Changing an antibody's interface with an arabitol-specific enzyme IIB

The target is the arabitol-specific phosphotransferase system enzyme IIB component from Tetragenococcus.

Target sequence: MKKTIVIACATGVATSTVIANRVEDLCKKNNIEYQLIQCKVPEVGSYEDRADLIITSGKSPRKFKAVTIKATSYITGINDEQTDKDIINALQDS

Starting antibody Fv, with its heavy chain (HC) and light chain (LC) each numbered sequentially: VH: QVQLVQSGAEVKKPGASVKVSCKASGYIFRVFYMNWVRQAPGQGLEWMGEIRPDDGTTYYDEKFQGRVTMTRDTSISTAYMELSRLRSDDTAVYYCARTTARRTEGFAYWGQGTTVTVSS VL: DIQMTQSPSFLSASVGDRVTITCRASQSIKDYLAWYQQKPEKAPKRLIYKNKLDPSGVPSRFSGSGSGTEFTLTISSLQPEDFATYYCQQTISDLYTFGQGTKLEIK

Here is the predicted structure of the unmutated complex.
């Protein structure tokens, strides 16, 4: 089943791109069919109802309608393998 | 496979507190919100609140605000619900429950329930 | 708060009957509704969410329909194991609320 993944960043195309590239690689490696939507945090409401997973570059300003994973580890390089496992587990949860 | 295993039955006096545990397995505990639902004898289901295990952020129903505290210990994949200043009408079965990744699809996984009896 | 009202509160039926349980919301909840079955001294079991069968192998005789404020759970041919209490739950709000329940007993 195709999974809709929303990547929500406060600023910076570069940060969003780093997260997006990592997520796409994870989906391909794990045979997860996906659609990726990149947006700014205020825009999440437009995609929220369709999201199977929301990934943020920082602290979330509110509770979203899907499981939300903060992917700051992809920017810092600290514990990024654990973030990989969190994302895969969330996407493969039935 | 996902399992939620709760602590055993409790008998308490009015004015006391109770702390119920819910140990999770079969998934990554910190990722999914844990919910607490209670059911008084012969009555319906009543949502109490939820906790995000990653950062410990809680959301409580207004009815329980000020008496309920939800916590977790991620090192042992365990969530806790503590209810203070117990009254006889707090006698109920208390359940932990988890949504799927889409939090709008209800509770796919339930603990077995913990009976709490409050009597003088 | 979004109030959820089930009808009937009590239903008596025979094996083989078609059974319908209604759930009404105090405001539109779109299709964000779940149905649960609960047997005595057991935890609730999710049957249906957003009018789809739970993938855990819920029998196809169970179906959900509706949107907005009015929803139905239908059992097309009642089986002995279906005698239980059924609850609806709105899932649109962060403050989840349940219907009061419908007890289904054998006639």
């Amino acid at each position: 089943m195709k999974k809709t993944i929303v990547i929500a960043c406060a600023t910076g195309v570069a940060t969003s791109t780093v997260i997006a590239n990592r997520v796409e690689d994870l989906c391909k490696k794990n045979n997860i069919e996906y659609q990726l939507i990149q947006c700014k945090v205020p825009e999440v409401g437009s995609y929220e109802d369709r999201a199977d997973l929301i990934i943020t570059s920082g602290k979330s300003p509110r509770k979203f309608k899907a499981v939300t994973i903060k992917a700051t580890s992809y920017i810092t390089g600290i514990n990024d393998e654990q973030t990989d496992k969190d994302i895969i587990n969330a996407l493969q949860d039935s | 496979q996902v399992q939620l295993v709760q602590s055993g039955a409790e008998v308490k006096k009015p004015g006391a507190s109770v702390k119920v545990s819910c140990k999770a397995s079969g998934y990554i505990f910190r990722v999914f919100y844990m919910n607490w639902v209670r059911q008084a004898p012969g009555q319906g289901l009543e949502w109490m609140g939820e906790i995000r295990p990653d950062d410990g952020t809680t959301y409580y129903d207004e009815k329980f605000q000020g008496r309920v505290t939800m916590t977790r210990d991620t090192s042992i994949s365990t969530a806790y619900m503590e209810l203070s200043r117990l009254r006889s009408d707090d006698t109920a079965v208390y359940y932990c429950a988890r949504t799927t990744a889409r939090r709008t699809e209800g509770f796919a996984y339930w603990g077995q329930g913990t009976t709490v009896t409050v009597s003088s | 708060d979004i109030q959820m009202t089930q009808s009937p509160s009590f239903l008596s039926a025979s094996v083989g009957d078609r059974v319908t349980i209604t759930c009404r919301a105090s405001q539109s909840i779109k299709d964000y509704l779940a149905w649960y079955q609960q047997k005595p001294e057991k935890a609730p079991k999710r049957l249906i969410y957003k009018n789809k069968l739970d993938p855990s192998g819920v029998p196809s005789r169970f179906s959900g329909s509706g949107s907005g404020t009015e929803f139905t759970l239908t059992i097309s041919s009642l089986q002995p194991e279906d005698f239980a209490t059924y609850y609806c739950q709105q899932t649109i709000s962060d403050l989840y609320t349940f219907g009061q329940g419908t007890k289904l007993e054998i006639k």

Every structure and binding outcome described here is a computed prediction rather than a measurement.

Step 1 is HC R30K+T104V. HC R30, in CDR-H1, rests against target Q82 and forms a salt bridge with target D86, while HC T104, in CDR-H3, touches target K65. Should the binder carry both replacements, its predicted affinity will fall. The salt bridge and the K65 contact survive, and the Q82 contact goes, but this step alone cannot say which replacement is responsible. Neither is kept.

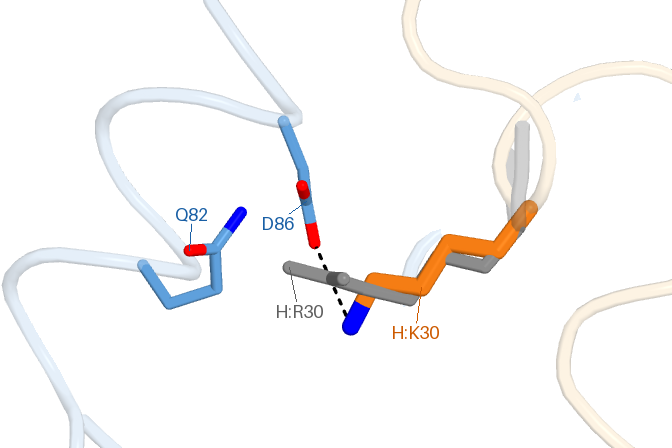
HC R30K near target Q82 and D86, with the old side chain gray, the new one orange and target residues blue. Dashes in these pictures mark polar contacts in a single prediction; the discussion ignores those that don't recur across predictions.

Step 2 is HC A101M. This CDR-H3 alanine lies against target V67, and their backbones share a hydrogen bond. Think of it as a predicted downgrade to binding. Methionine keeps the bond and reaches target D52, L53, A90 and L91, but HC I28 loses its hold on target K85 and N89. The extra bulk may shift the fit, although the contacts leave the cause uncertain. Alanine stays.

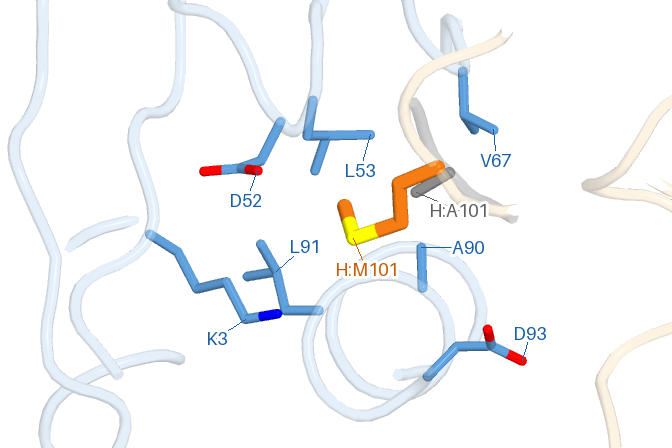
HC A101M among target D52, L53, V67, A90 and L91.

Step 3 tries HC R30K alone, again replacing the arginine beside target Q82 and D86. When it enters the starting design, modelled binding is greatly weakened. Lysine still pairs with D86 and leaves Q82, a small change that does not explain so large a loss. The milder result of step 1 suggests that HC T104V softened the damage. Arginine remains.

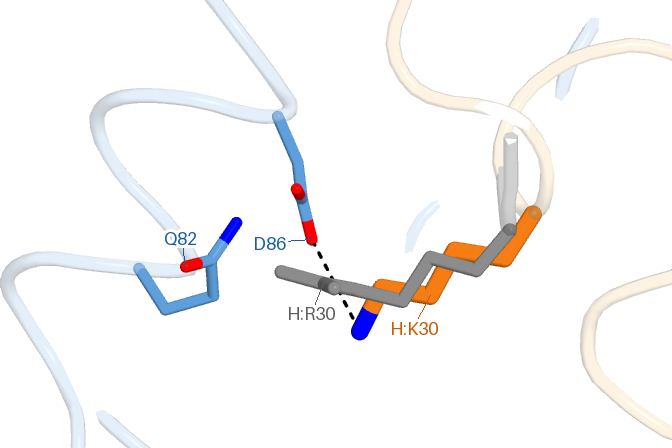
HC R30K beside target Q82 and D86.

Step 4 is HC R103K + LC Y32H. HC R103 lies along target K63, K65 and A66, hydrogen bonding to the backbone of F64 and K65, while LC Y32 bonds to target D49. With this pair, affinity is expected to fall sharply, so it is dropped. Lysine holds on to K65 but loses the other packing and the F64 bond, and its charge still sits near the positive K63. Histidine only grazes D49. Either replacement could be to blame.

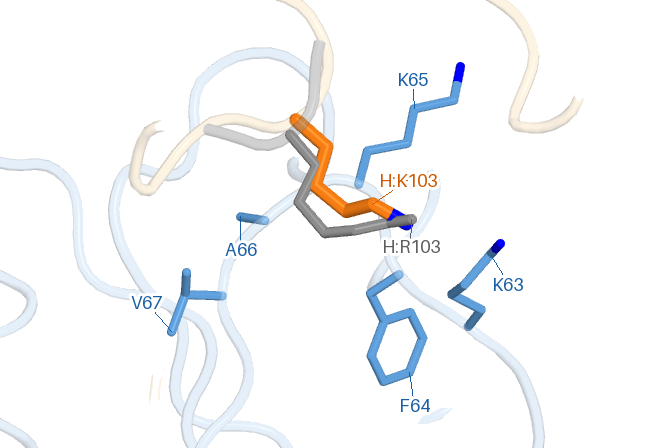
HC R103K along target K63 through V67.

Step 5 is HC R102Q+R103E. HC R102 forms a salt bridge with target D52 and bonds to the backbone of target R50, while HC R103 covers the target's K63 to A66 loop. Think of this as a major downgrade to predicted binding. The variant has no reliable bound pose, so its contacts cannot be read, though disturbing neighboring CDR-H3 anchors together is a plausible cause. Both arginines stay.

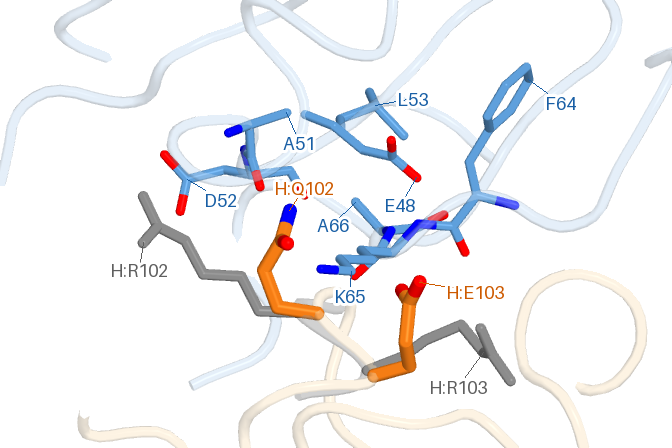
HC R102Q+R103E laid onto the earlier design's pose, near target A51, D52, F64, K65 and A66.

Step 6 is HC V31D, at a CDR-H1 valine that leans on D86 in a target helix. Once it is introduced, computed binding is much weaker, and the antibody cannot be placed with confidence. Aspartate would put one negative charge against another, which probably explains the loss. Valine is retained.

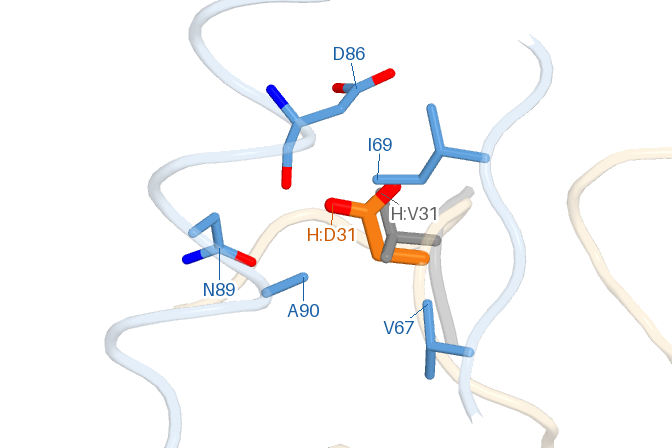
HC V31D laid onto the earlier design's pose, near target V67, I69 and D86.

Step 7 is HC A101K, returning to the alanine against target V67. Should the binder carry lysine here, its predicted affinity will drop steeply, and no dependable pose emerges. Together with the methionine result, this suggests that a spot where the backbones meet suits a small residue, and a long, charged one least of those tried. The starting design is still the best design so far.

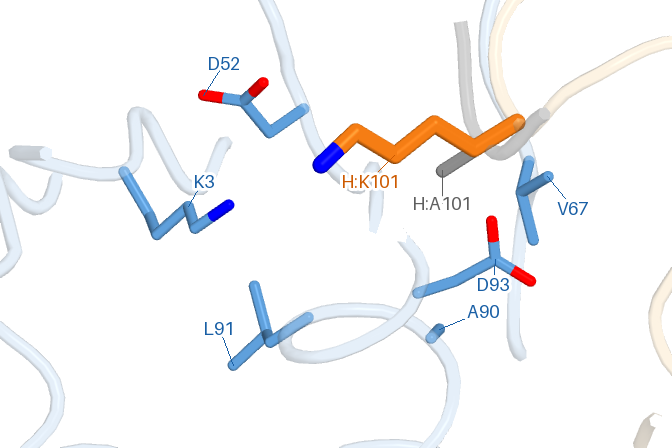
HC A101K near target K3, D52, V67 and D93.

Step 8 is HC E105D, shortening a CDR-H3 glutamate that has no lasting contact with the target. Think of it as a predicted upgrade to binding. Aspartate makes no lasting contact either, but HC R102 now touches target A51, and LC K30 comes near the like charge of target K65. These mixed changes do not explain the gain, which may come indirectly from the loop's shape. HC E105D is carried forward.

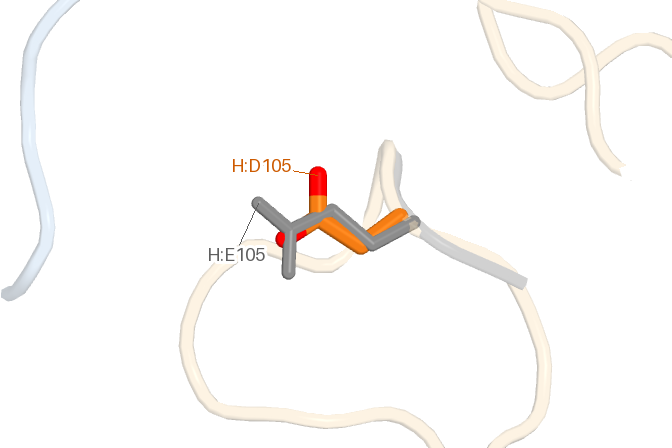
HC E105D, with no target residue close enough to be drawn.

Step 9 is LC I92D, at a CDR-L3 isoleucine that just brushes target K65. When it joins the best design so far, modelled binding is improved. Aspartate forms a salt bridge with K65, so the likely benefit is that an underused hydrophobic side chain becomes a partner for an existing charge. LC I92D is carried forward too.

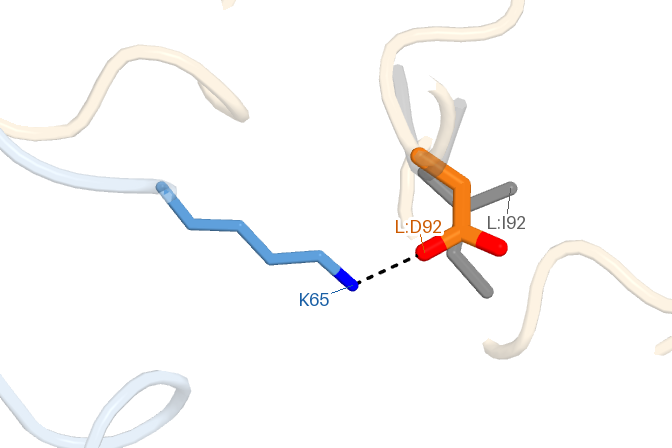
LC I92D beside target K65.

Step 10 is HC R30L+R52T. HC R30 engages target Q82 and D86, and HC R52, in CDR-H2, bonds to the backbone of target T68. With both replaced, predicted affinity holds about steady, and the pair is not adopted. Leucine makes no stable contact and threonine only skims target K63, while HC F32 gains target N89. The contacts do not explain why these losses are tolerated, but they caution against calling HC R30 indispensable.

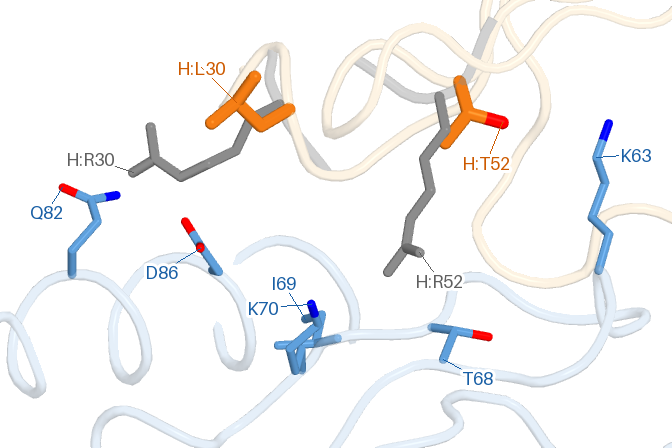
HC R30L+R52T with target K63, T68, Q82 and D86.

Step 11 is HC R103W, replacing the arginine along target K63 to A66. Think of it as neutral for predicted binding. Tryptophan covers that stretch, now packing against F64 as well, and removes the positive charge near K63. It keeps the bond to the F64 backbone but lacks the one to K65, so gains and losses may cancel. The best design so far is unchanged.

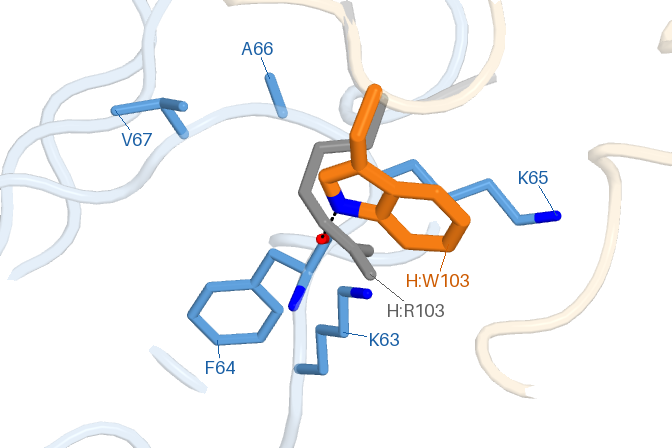
HC R103W along target K63 through V67.

Step 12 is HC R103P, at the same arginine with its bonds to the backbone of target F64 and K65. When proline is introduced, computed binding is severely weakened. It touches only target A66. Proline has no backbone NH to donate and little reach, so it probably can neither pair with this loop nor cover it. It is discarded.

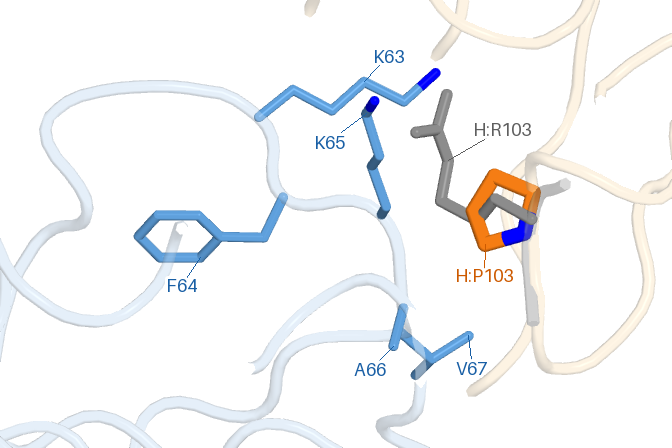
HC R103P along target K63 through V67.

Step 13 is HC Y27Q, at a CDR-H1 tyrosine that scarcely reaches target N89. Should the binder carry it, affinity is expected to fall a long way. Glutamine finds no steady partner, HC I28 loses target K85 and N89, and HC D54 approaches the like charge of target D86. The position may influence how CDR-H1 sits, but its own contacts do not account for the loss. Glutamine is not kept.

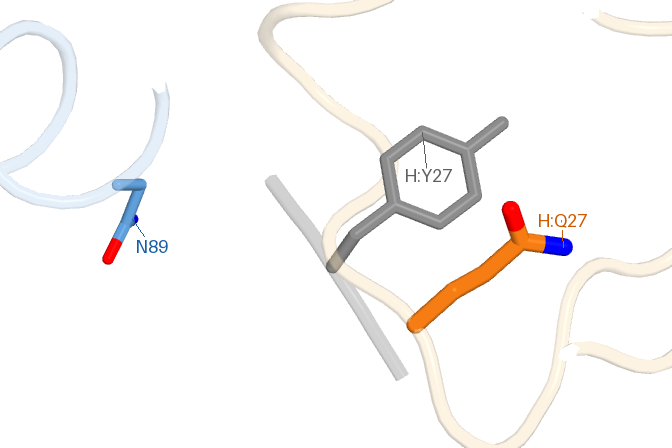
HC Y27Q near target N89.

Step 14 is HC R102A, removing the side chain that pairs with target D52 and bonds to the backbone of target R50. Think of it as a large downgrade to modelled binding. Alanine makes only glancing contact with target A51, D52, K65 and A66. Arginine's reach and charge both appear to matter, consistent with step 5, and it stays.

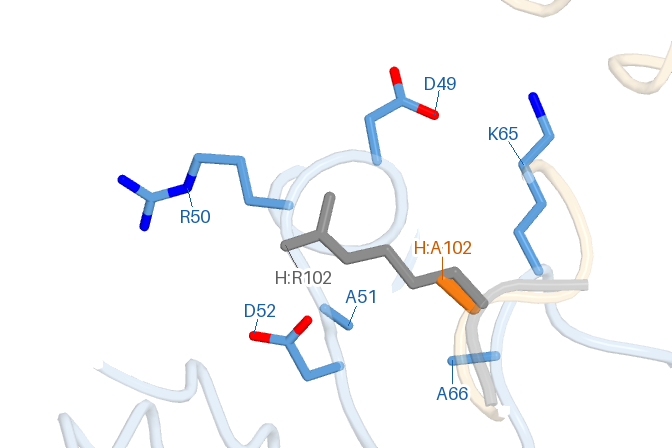
HC R102A near target R50, A51, D52, K65 and A66.

Step 15 is HC Y27N+R103Y, changing the tyrosine at the edge of target N89 and the arginine along target K63 to A66. When the pair enters the best design so far, predicted binding is improved. HC N27 makes a backbone hydrogen bond to N89 as HC I28 loses its own. HC Y103 lies against all of target K63 through V67 and retains the backbone bond with K65. HC V31 also gains target V67 and I69, and HC F32 gains target A90. Broader packing is a likely reason, though this step cannot divide the credit. Both replacements are carried forward.

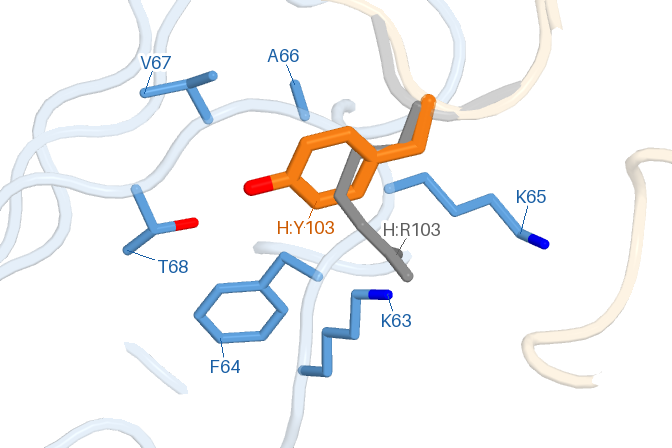
HC R103Y along target K63 through T68.

Step 16 is HC F32Y, adding a hydroxyl to the ring that sits against target V67, A90 and D93. Should the binder carry it, its computed affinity will fall. Tyrosine gains a hydrogen bond to D93 but leaves A90, and LC D94 loses its salt bridge with target K63. The new bond apparently fails to repay those losses, so phenylalanine stays.

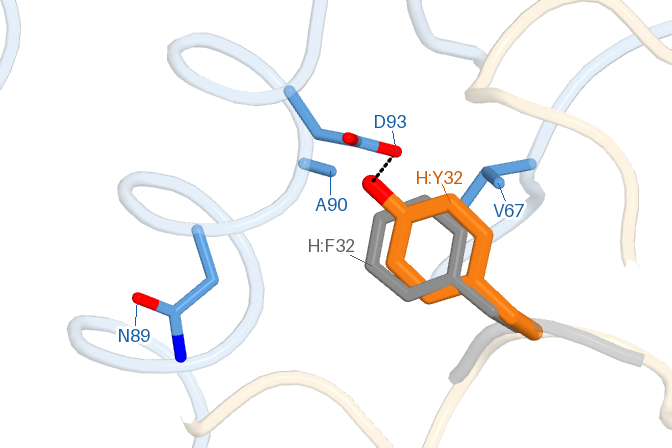
HC F32Y among target V67, N89, A90 and D93.

Step 17 is HC Y103R, exchanging the tyrosine along target K63 to V67 for the original arginine while HC N27 remains. Think of it as a steep downgrade to predicted binding. Arginine regains the F64 backbone bond, but gives up packing on F64 and V67 and again brings positive charge near K63, whose salt bridge with LC D94 disappears. This isolates the value of HC Y103, which is kept. Since tryptophan was merely neutral, tyrosine's advantage probably lies in combining broad, uncharged coverage with the K65 backbone bond. Any benefit from HC N27 remains unproven.

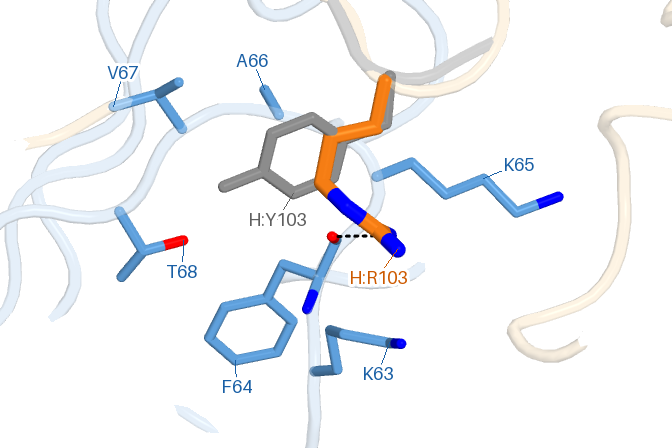
HC Y103R along target K63 through T68.

The best design overall carries HC Y27N+R103Y+E105D and LC I92D. It is predicted to bind far better than the starting design, with a confidently modelled interface.

Final sequence: VH: QVQLVQSGAEVKKPGASVKVSCKASGNIFRVFYMNWVRQAPGQGLEWMGEIRPDDGTTYYDEKFQGRVTMTRDTSISTAYMELSRLRSDDTAVYYCARTTARYTDGFAYWGQGTTVTVSS VL: DIQMTQSPSFLSASVGDRVTITCRASQSIKDYLAWYQQKPEKAPKRLIYKNKLDPSGVPSRFSGSGSGTEFTLTISSLQPEDFATYYCQQTDSDLYTFGQGTKLEIK

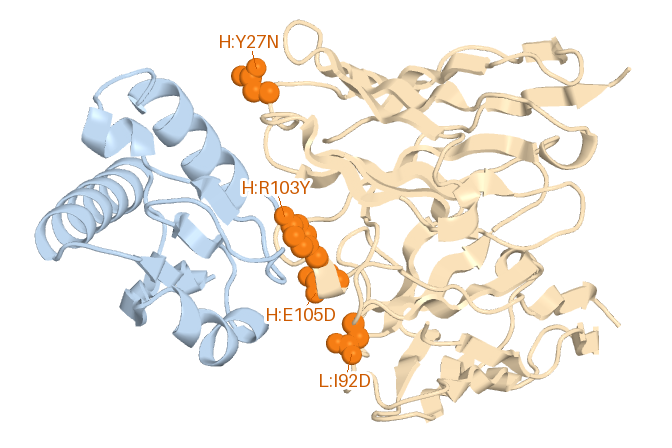
The whole final complex, with the target pale blue, the binder pale orange and side chains that differ from the start as orange spheres.

The predictions favor a binder whose CDR-H3 pairs backbone to backbone with target K65 and V67. That calls for a small residue at HC 101, arginine at HC 102 to reach target D52, and tyrosine at HC 103 to cover the loop. Acidic side chains suit the loop's lysines, with LC D92 meeting target K65, and HC E50 and LC D94 meeting target K63. In CDR-H1, nonpolar HC V31 and F32 suit the patch around target V67, I69 and A90. Away from direct contact, aspartate is preferred to glutamate at HC 105.

The predictions disfavor long side chains at HC 101, alanine at HC 102, proline or a positive charge at HC 103, an acid at HC 31 and a hydroxyl on HC F32. They also penalize lysine at HC 30 and glutamine at HC 27, so neither a conservative replacement nor a lightly touching position should be assumed safe.